Mutations in a minibinder against Pithovirus AlkB

The target is the alkylated DNA repair dioxygenase AlkB from Pithoviruses.

Target sequence: MSLLTIPIQTEESRLIVVKEYTNDIYEEVRTLVVDKQPIIYIMGKECRQRRDVGFYSDESKGYKYSGAFMASRPLTPFLKDLLFQVNHSLETNFNGILVNIYRTGEDYLSAHSDNEDSLDKNKKMVAGLSYGATRKFRIRNKETRKIILDVEQEPGTLIVMEGNFQTEFLHEIPVQKKIKEERISLTFRHHLE

Starting binder sequence: FNIERFIKFVIELLKMFSPKFQRQAIEEVREIFKDDPDVSPEELEEMIRTLERAAREINRARQ

Predicted complex (target, then binder):
């Protein structure tokens, strides 16, 4: 099983996958406070997100997603340590951690690119860690919408979307109905405020 | 693509890995760049030697 791969590499974009970046710290991550299936607006209609969501940052007030505002919570000491580790490894200064809890394989995140106005357009790197159940991290070509790659994101796997990745590709967490266990992801991003 | 920055990232990974995983990661760097037209065979071998030296120093510091 490969520990370090670059399964997508274009002229402007790269996907880096590192397995065993951390141990499975699910028991620590599951204690993080989140909002249960927060409300969003899709084409003017009120919808519940198909996952639980939290946002942690000492520098950002929050972010807008699908017509709703997700306010930040202060970084916990645990998240400060993890943020420092990830920033040191990637030689960057992420300042926001998005927590997504997929209670079972019925929970999902539809294909999208990270393009919120609150994100720093000059610091496009996005990194993600996953814990608990292994779920597919699916990448699609943005124009054709065809699946390019499914990454089996095992606990402690770091994924790094680098360069113009959000312009060229979509990513998603598809439904996997046979999975009954919880997955928690931590997404590291650069926020303006 | 900044190779120096990528090598620094791999060194940070080696700091977290066992000697067995370090050897595996270093071989995976070779596989990543073996067919890369922007990386000469000489550059690749220098990258590998740099990573192997880093792994030895990391393991010595753990002793």
């Amino acid at each position: 099983m490969s520990l370090l791969t670059i399964p997508i590499q274009t002229e402007e974009s790269r996907l880096i996958v590192v397995k065993e970046y951390t141990n499975d710290i699910y028991e620590e991550v599951r204690t993080l406070v989140v909002d249960k299936q927060p409300i969003i607006y899709i084409m003017g209609k009120e919808c519940r997100q198909r996952r639980d969501v939290g946002f942690y940052s000492d520098e950002s007030k929050g972010y807008k997603y699908s017509g709703a505002f997700m306010a930040s919570r202060p970084l916990t000491p645990f998240l400060k340590d993890l943020l420092f580790q990830v920033n040191h490894s990637l030689e960057t200064n992420f300042n926001g951690i998005l927590v997504n809890i997929y209670r079972t394989g019925e929970d999902y995140l539809s294909a999208h690119s990270d393009n919120e106005d609150s994100l720093d357009k000059n610091k496009k790197m996005v990194a993600g860690l996953s814990y608990g159940a292994t779920r597919k991290f699916r990448i699609r070509n943005k124009e054709t919408r065809k699946i390019i790659l499914d990454v089996e994101q095992e606990p402690g796997t770091l994924i790094v979307m680098e360069g113009n990745f959000q312009t060229e590709f979509l990513h998603e967490i598809p439904v996997q109905k046979k999975i009954k266990e919880e997955r928690i992801s931590l997404t590291f991003r650069h926020h303006l405020e | 693509f900044n190779i120096e920055r990528f090598i620094k990232f791999v060194i940070e990974l080696l700091k977290m890995f066992s000697p067995k995983f370090q050897r595996q990661a270093i071989e995976e760097v070779r596989e990543i760049f073996k067919d890369d037209p922007d990386v000469s065979p000489e550059e690749l071998e220098e990258m590998i030697r740099t990573l192997e030296r880093a792994a030895r120093e990391i393991n010595r510091a753990r002793q």

All structures and binding outcomes here are computed by a model, not measured.

1. Mutating Glu12 to His and Leu13 to Arg, in the binder's first helix, is predicted to weaken binding greatly. In the parent sequence, Glu12 hydrogen-bonds to target His88, and Leu13 rests against target Val18 and Tyr21. The mutant cannot be placed reliably. A charge in that hydrophobic patch is a plausible cause, though either mutation could be responsible.

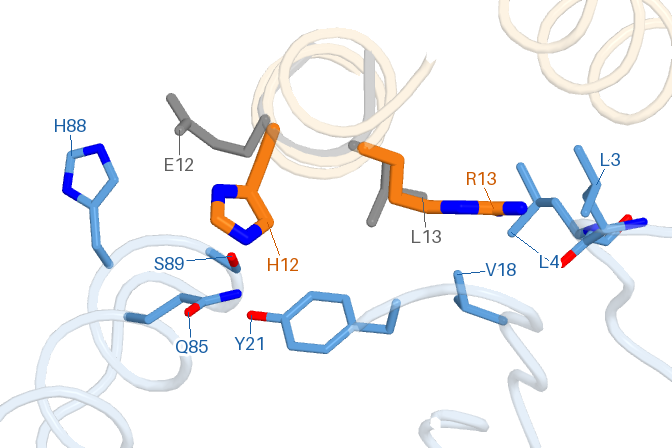
Leu13 to Arg and Glu12 to His overlaid on the parent pose, with old side chains gray, new ones orange and target residues, including Val18, Tyr21 and His88, blue. Only one of the repeated predictions is pictured each time, with dashes for its possible hydrogen bonds; a bond that most other predictions lack is treated as absent in the text.

2. With Met16 to Leu in the first helix and Pro41 to Lys in the third, the mutant comes out ahead in the prediction and becomes the parent sequence. Leu16 meets target Tyr21 as methionine did, and position 41 makes no lasting target contact either way. The contacts do not explain the gain.

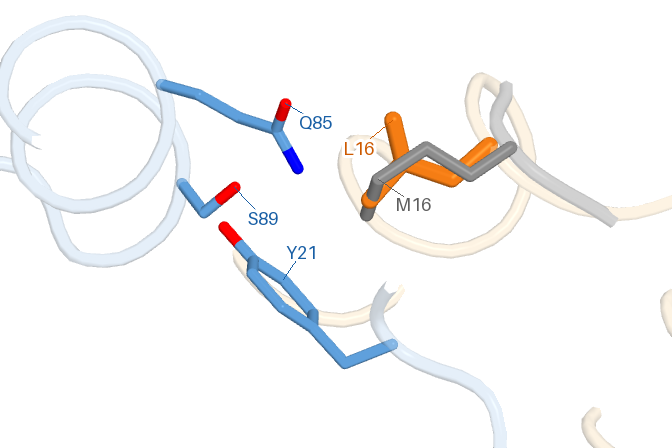
Met16 to Leu beside target Tyr21, Gln85 and Ser89.

3. Phe6 to Glu in the first helix, paired with Glu28 to Ser in the second, is predicted to be strongly deleterious. Phe6 normally touches target Leu4, Ile6 and Ile16, while Glu28 hydrogen-bonds to the backbone of target Leu3 and Leu4. No dependable binding mode emerges, perhaps because both interactions are disrupted at once.

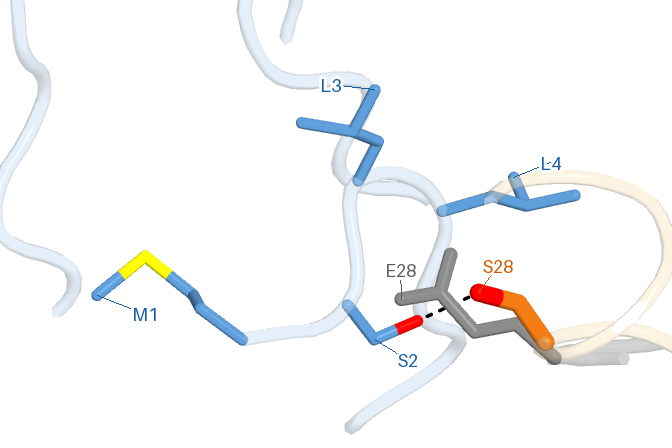
Glu28 to Ser beside target Ser2, Leu3 and Leu4.

4. Phe1 to Asp at the binder's N-terminus and Phe9 to Tyr in the first helix leave the mutant far behind in the prediction. Position 1 loses target Arg14. Tyr9 trades target Val18 and Ser89 for Ile16 and a hydrogen bond to Glu162, and the binder shifts on the target.

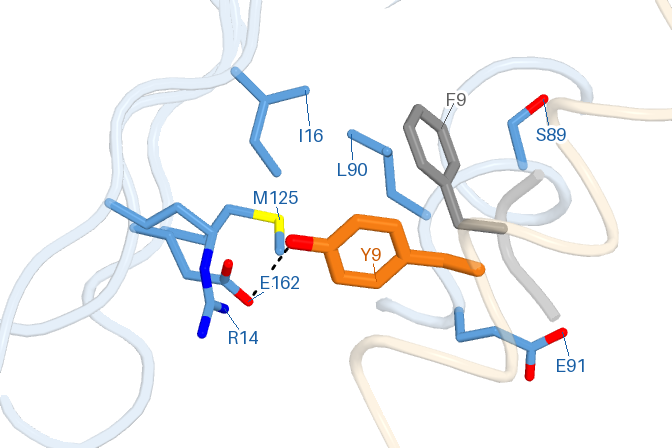
Phe9 to Tyr among target Ile16, Ser89, Leu90 and Glu162.

5. Changing Phe1 to Lys and, in the first helix, Arg5 to Ser is predicted to weaken binding sharply. Lys1 gives up the contact with target Arg14. Arg5 hydrogen-bonds to the backbone of target Leu90 and Glu91, whereas Ser5 only grazes Glu91, probably because it is too short.

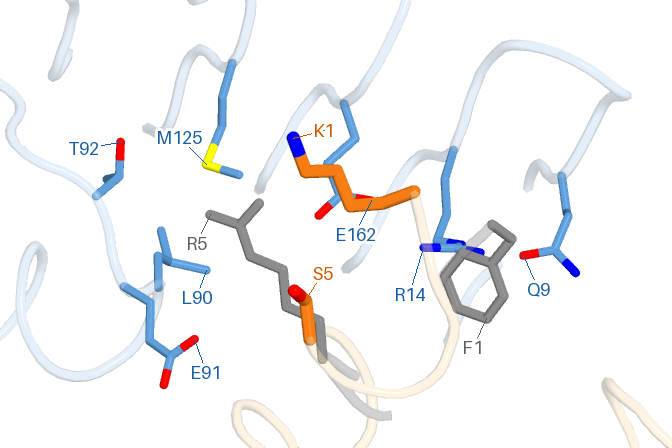
Arg5 to Ser and Phe1 to Lys near target Arg14, Leu90 and Glu91.

6. The mutant carrying Arg5 to Glu and, in the second helix, Gln24 to Met falls far behind in the prediction. Its placement is uncertain. Glutamate may be repelled by target Glu91, and a methionine side chain cannot replace the hydrogen bond from Gln24 to the backbone of target Met1.

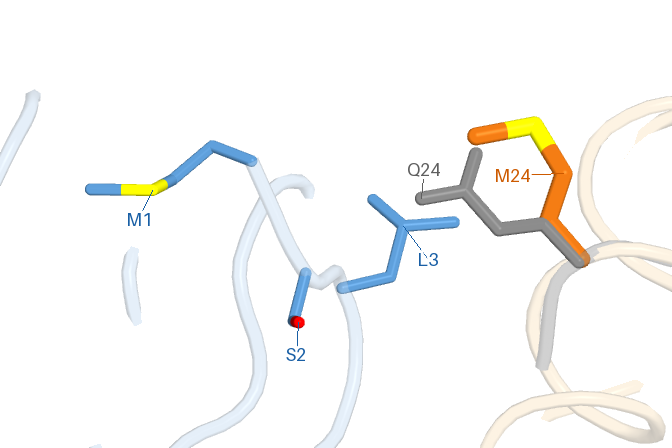
Gln24 to Met overlaid on the parent pose, near target Met1, Ser2 and Leu3.

7. Phe1 to Tyr with Phe6 to Leu is predicted to be roughly neutral, and the parent sequence is kept. Position 1 moves from target Arg14 to target Glu12, while Leu6 retains target Ile6 and picks up Arg14. Neither phenylalanine seems essential when its replacement is aromatic or hydrophobic.

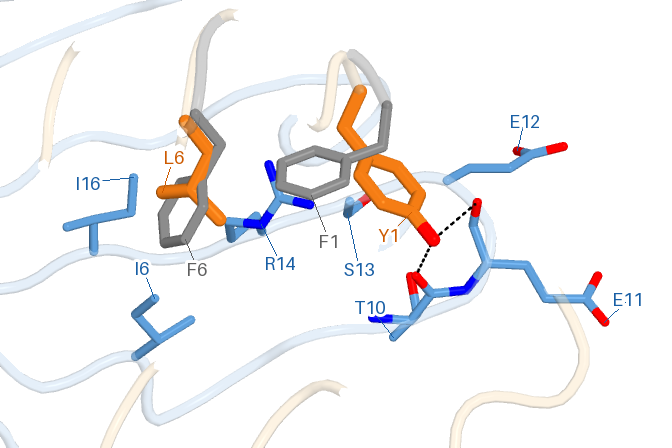
Phe1 to Tyr and Phe6 to Leu near target Ile6, Glu12 and Arg14, with the old binder overlaid on the new pose.

8. On its own, Glu28 to Gln is predicted to weaken binding greatly. Gln28 still touches target Ser2 but loses the backbone hydrogen bonds to target Leu3 and Leu4. The side chains are similar in size, so the carboxylate probably matters, as an acceptor for backbone NH groups.

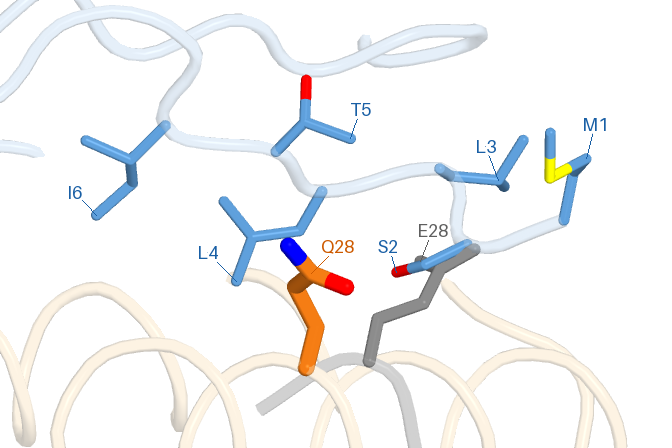
Glu28 to Gln along target Met1 through Ile6.

9. Together, Leu13 to His and Glu28 to Ile are predicted to be highly deleterious. Neither new residue holds a steady target contact, and the binder adopts a different pose. A polar ring likely suits target Val18 and Tyr21 poorly, and isoleucine's side chain cannot hydrogen-bond to the target backbone.

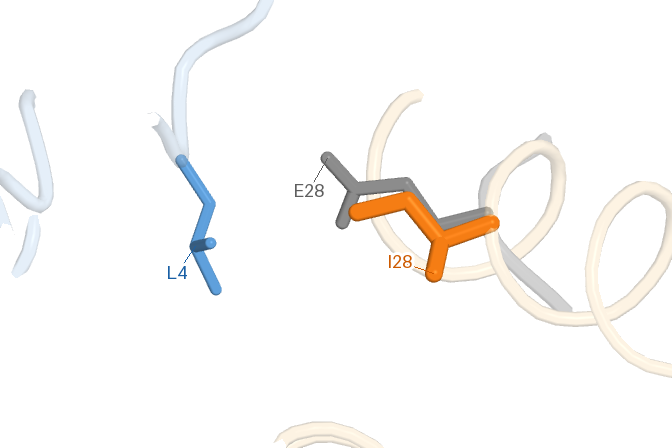
Glu28 to Ile near target Leu4, with the old binder overlaid on the new pose.

10. Phe1 to Ser plus Arg5 to His comes out far behind in the prediction. Ser1 loses target Arg14, and His5 keeps the backbone hydrogen bond to target Leu90 but not to Glu91. Histidine may lack the reach and charge needed here, although its effect cannot be separated from that of Ser1.

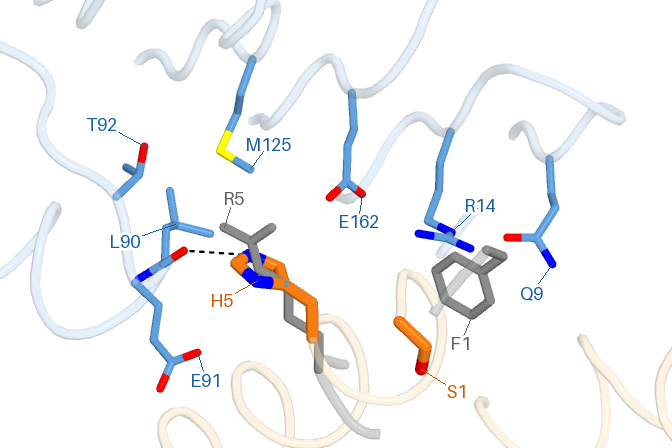
Arg5 to His and Phe1 to Ser near target Arg14, Leu90 and Glu91.

11. Mutating Phe21 to Arg and Ala25 to Val, in the second helix, is predicted to strengthen binding, and both enter the parent sequence. Arg21 keeps target Leu3 and turns a packing contact with target Glu20 into a salt bridge. Where Ala25 only brushed target Leu4, Val25 sits against Leu3. Binder Arg5 also gains a salt bridge to target Glu91. Charge pairing and fuller packing may both contribute.

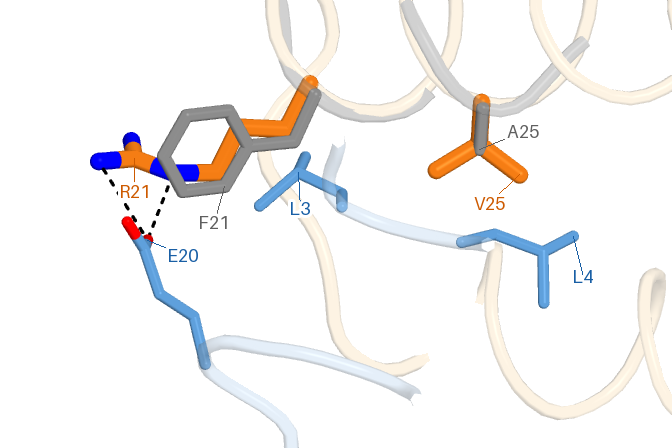
Phe21 to Arg and Ala25 to Val beside target Leu3, Leu4 and Glu20.

12. Phe9 to Tyr, now alone, is predicted to be strongly deleterious. The ring again leaves target Val18 and Ser89 for Ile16 and a hydrogen bond to Glu162, and binder Arg5 loses its salt bridge. The added hydroxyl apparently costs more in fit than its hydrogen bond returns.

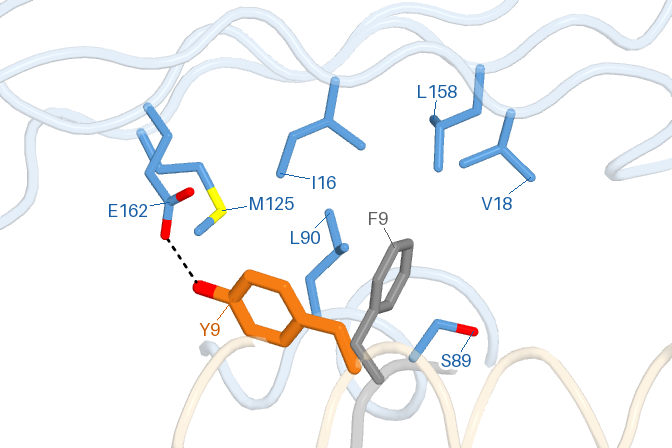
Phe9 to Tyr among target Ile16, Val18, Leu90 and Glu162.

13. Combining Phe9 to Gln with Val25 to Met puts the mutant behind in the prediction. Gln9 hydrogen-bonds to the backbone of target Leu90 but loses Val18 and Ser89, while binder Arg5 loses its own bond to Leu90 and its salt bridge. Met25 touches target Leu4 instead of Leu3. A polar contact again seems a poor exchange for the phenyl ring's packing, though Met25 may share the cost.

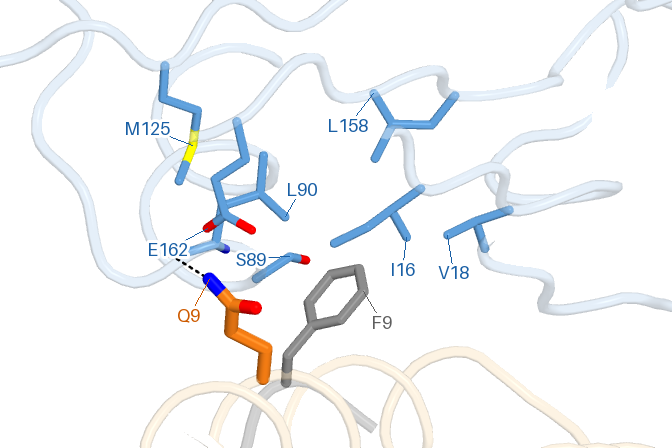
Phe9 to Gln among target Val18, Ser89 and Leu90.

14. The single mutation Glu28 to Asp is predicted to be beneficial and joins the parent sequence. Asp28 preserves the backbone hydrogen bonds to target Leu3 and Leu4, and its packing moves from Leu3 to Leu4, which binder Leu13 now also reaches. The shorter acid may draw the target's N-terminal segment closer.

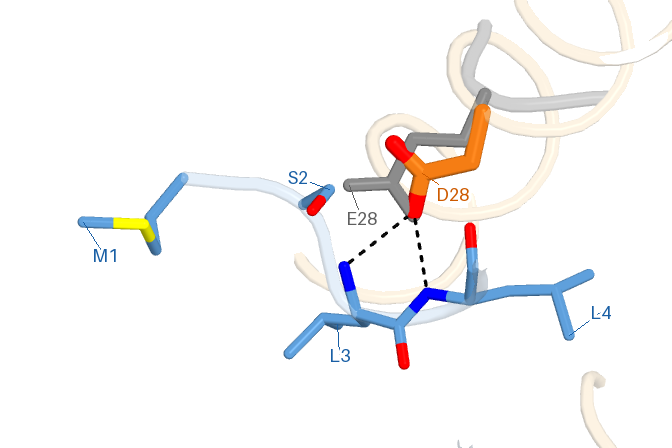
Glu28 to Asp beside target Ser2, Leu3 and Leu4.

15. Leu13 to Glu with Val25 to Leu is predicted to weaken binding severely. In the parent sequence, Leu13 lies against target Leu4, Val18 and Tyr21, and Val25 against target Leu3. The mutant finds no reliable pose. Burying a charge is the likelier problem, but the larger Leu25 could also crowd the interface.

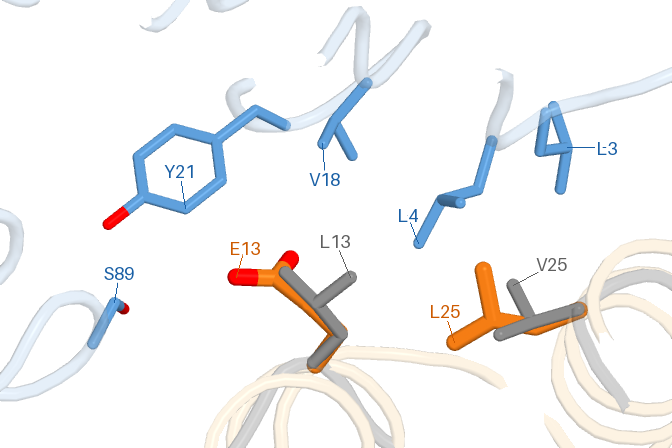
Leu13 to Glu and Val25 to Leu near target Leu3, Leu4, Val18 and Tyr21.

16. Phe17 to Gln, in the loop after the first helix, and Ile32 to Thr, in the second helix, come out behind in the prediction. Position 17 loses target Glu20, and Thr32 keeps target Ile6 but not Leu4 or Thr5. Reduced nonpolar packing at either site could account for this.

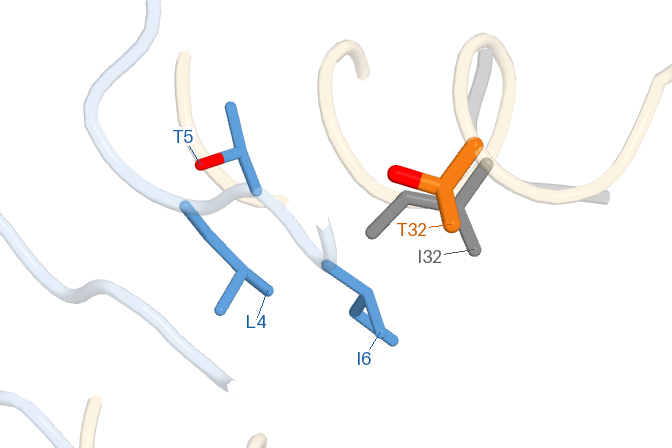
Ile32 to Thr beside target Leu4, Thr5 and Ile6.

17. Changing Phe6 to Arg and Leu16 to Val is predicted to be deleterious. Arg6 loses target Ile6, and neighbouring binder Arg5 loses its hydrogen bonds to the target backbone. Val16 keeps target Tyr21 and adds Gln85, which suggests, without proving, that Arg6 is the costlier mutation.

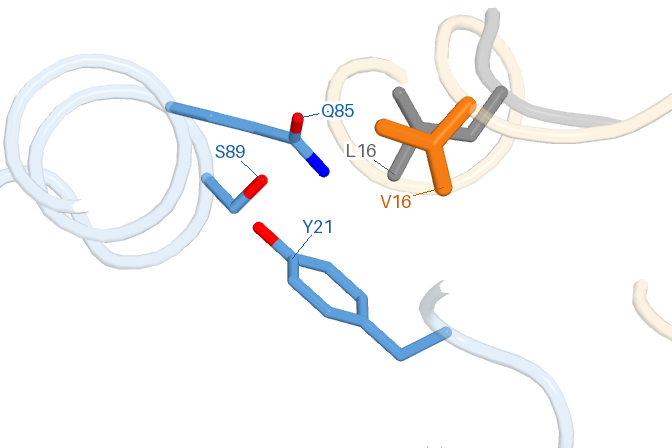
Leu16 to Val beside target Tyr21, Gln85 and Ser89.

The best design overall is mutant 14, which carries Met16 to Leu, Phe21 to Arg, Ala25 to Val, Glu28 to Asp and Pro41 to Lys. It comes out far ahead of the starting binder in the prediction, with a confidently modelled interface.

Final binder sequence: FNIERFIKFVIELLKLFSPKRQRQVIEDVREIFKDDPDVSKEELEEMIRTLERAAREINRARQ

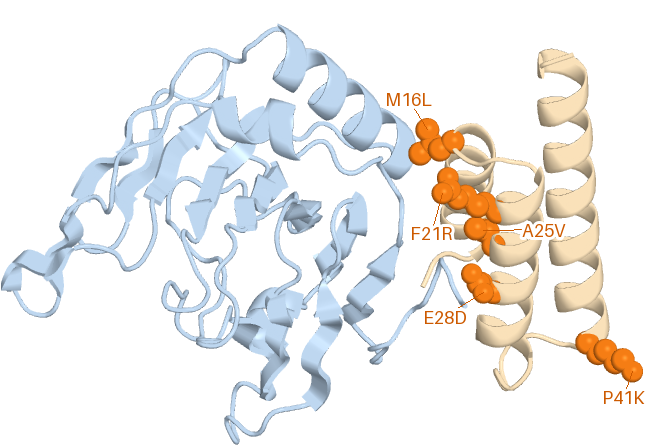
The final complex, with the target pale blue, the binder pale orange and side chains that differ from the start as orange spheres.

The predictions favor a binder that holds the target's N-terminal segment with its second helix and covers target Val18, Tyr21 and Leu90 with its first. Single mutations give the clearest evidence. Binder position 28 does best with a carboxylate facing the backbone of target Leu3 and Leu4, with Asp ahead of Glu and Gln far behind. Position 9 strongly prefers Phe to Tyr.

Paired mutations suggest the rest. On the binder, the predictions favor hydrophobic residues at positions 6, 13, 16, 17, 25 and 32, an aromatic ring at position 1, and Arg at positions 5 and 21, opposite target Glu91 and Glu20 respectively. They disfavor charged or polar residues at binder positions 6 and 13, replacing Arg5, removing the acid at position 28, and trading the packing of Phe9 for a new hydrogen bond.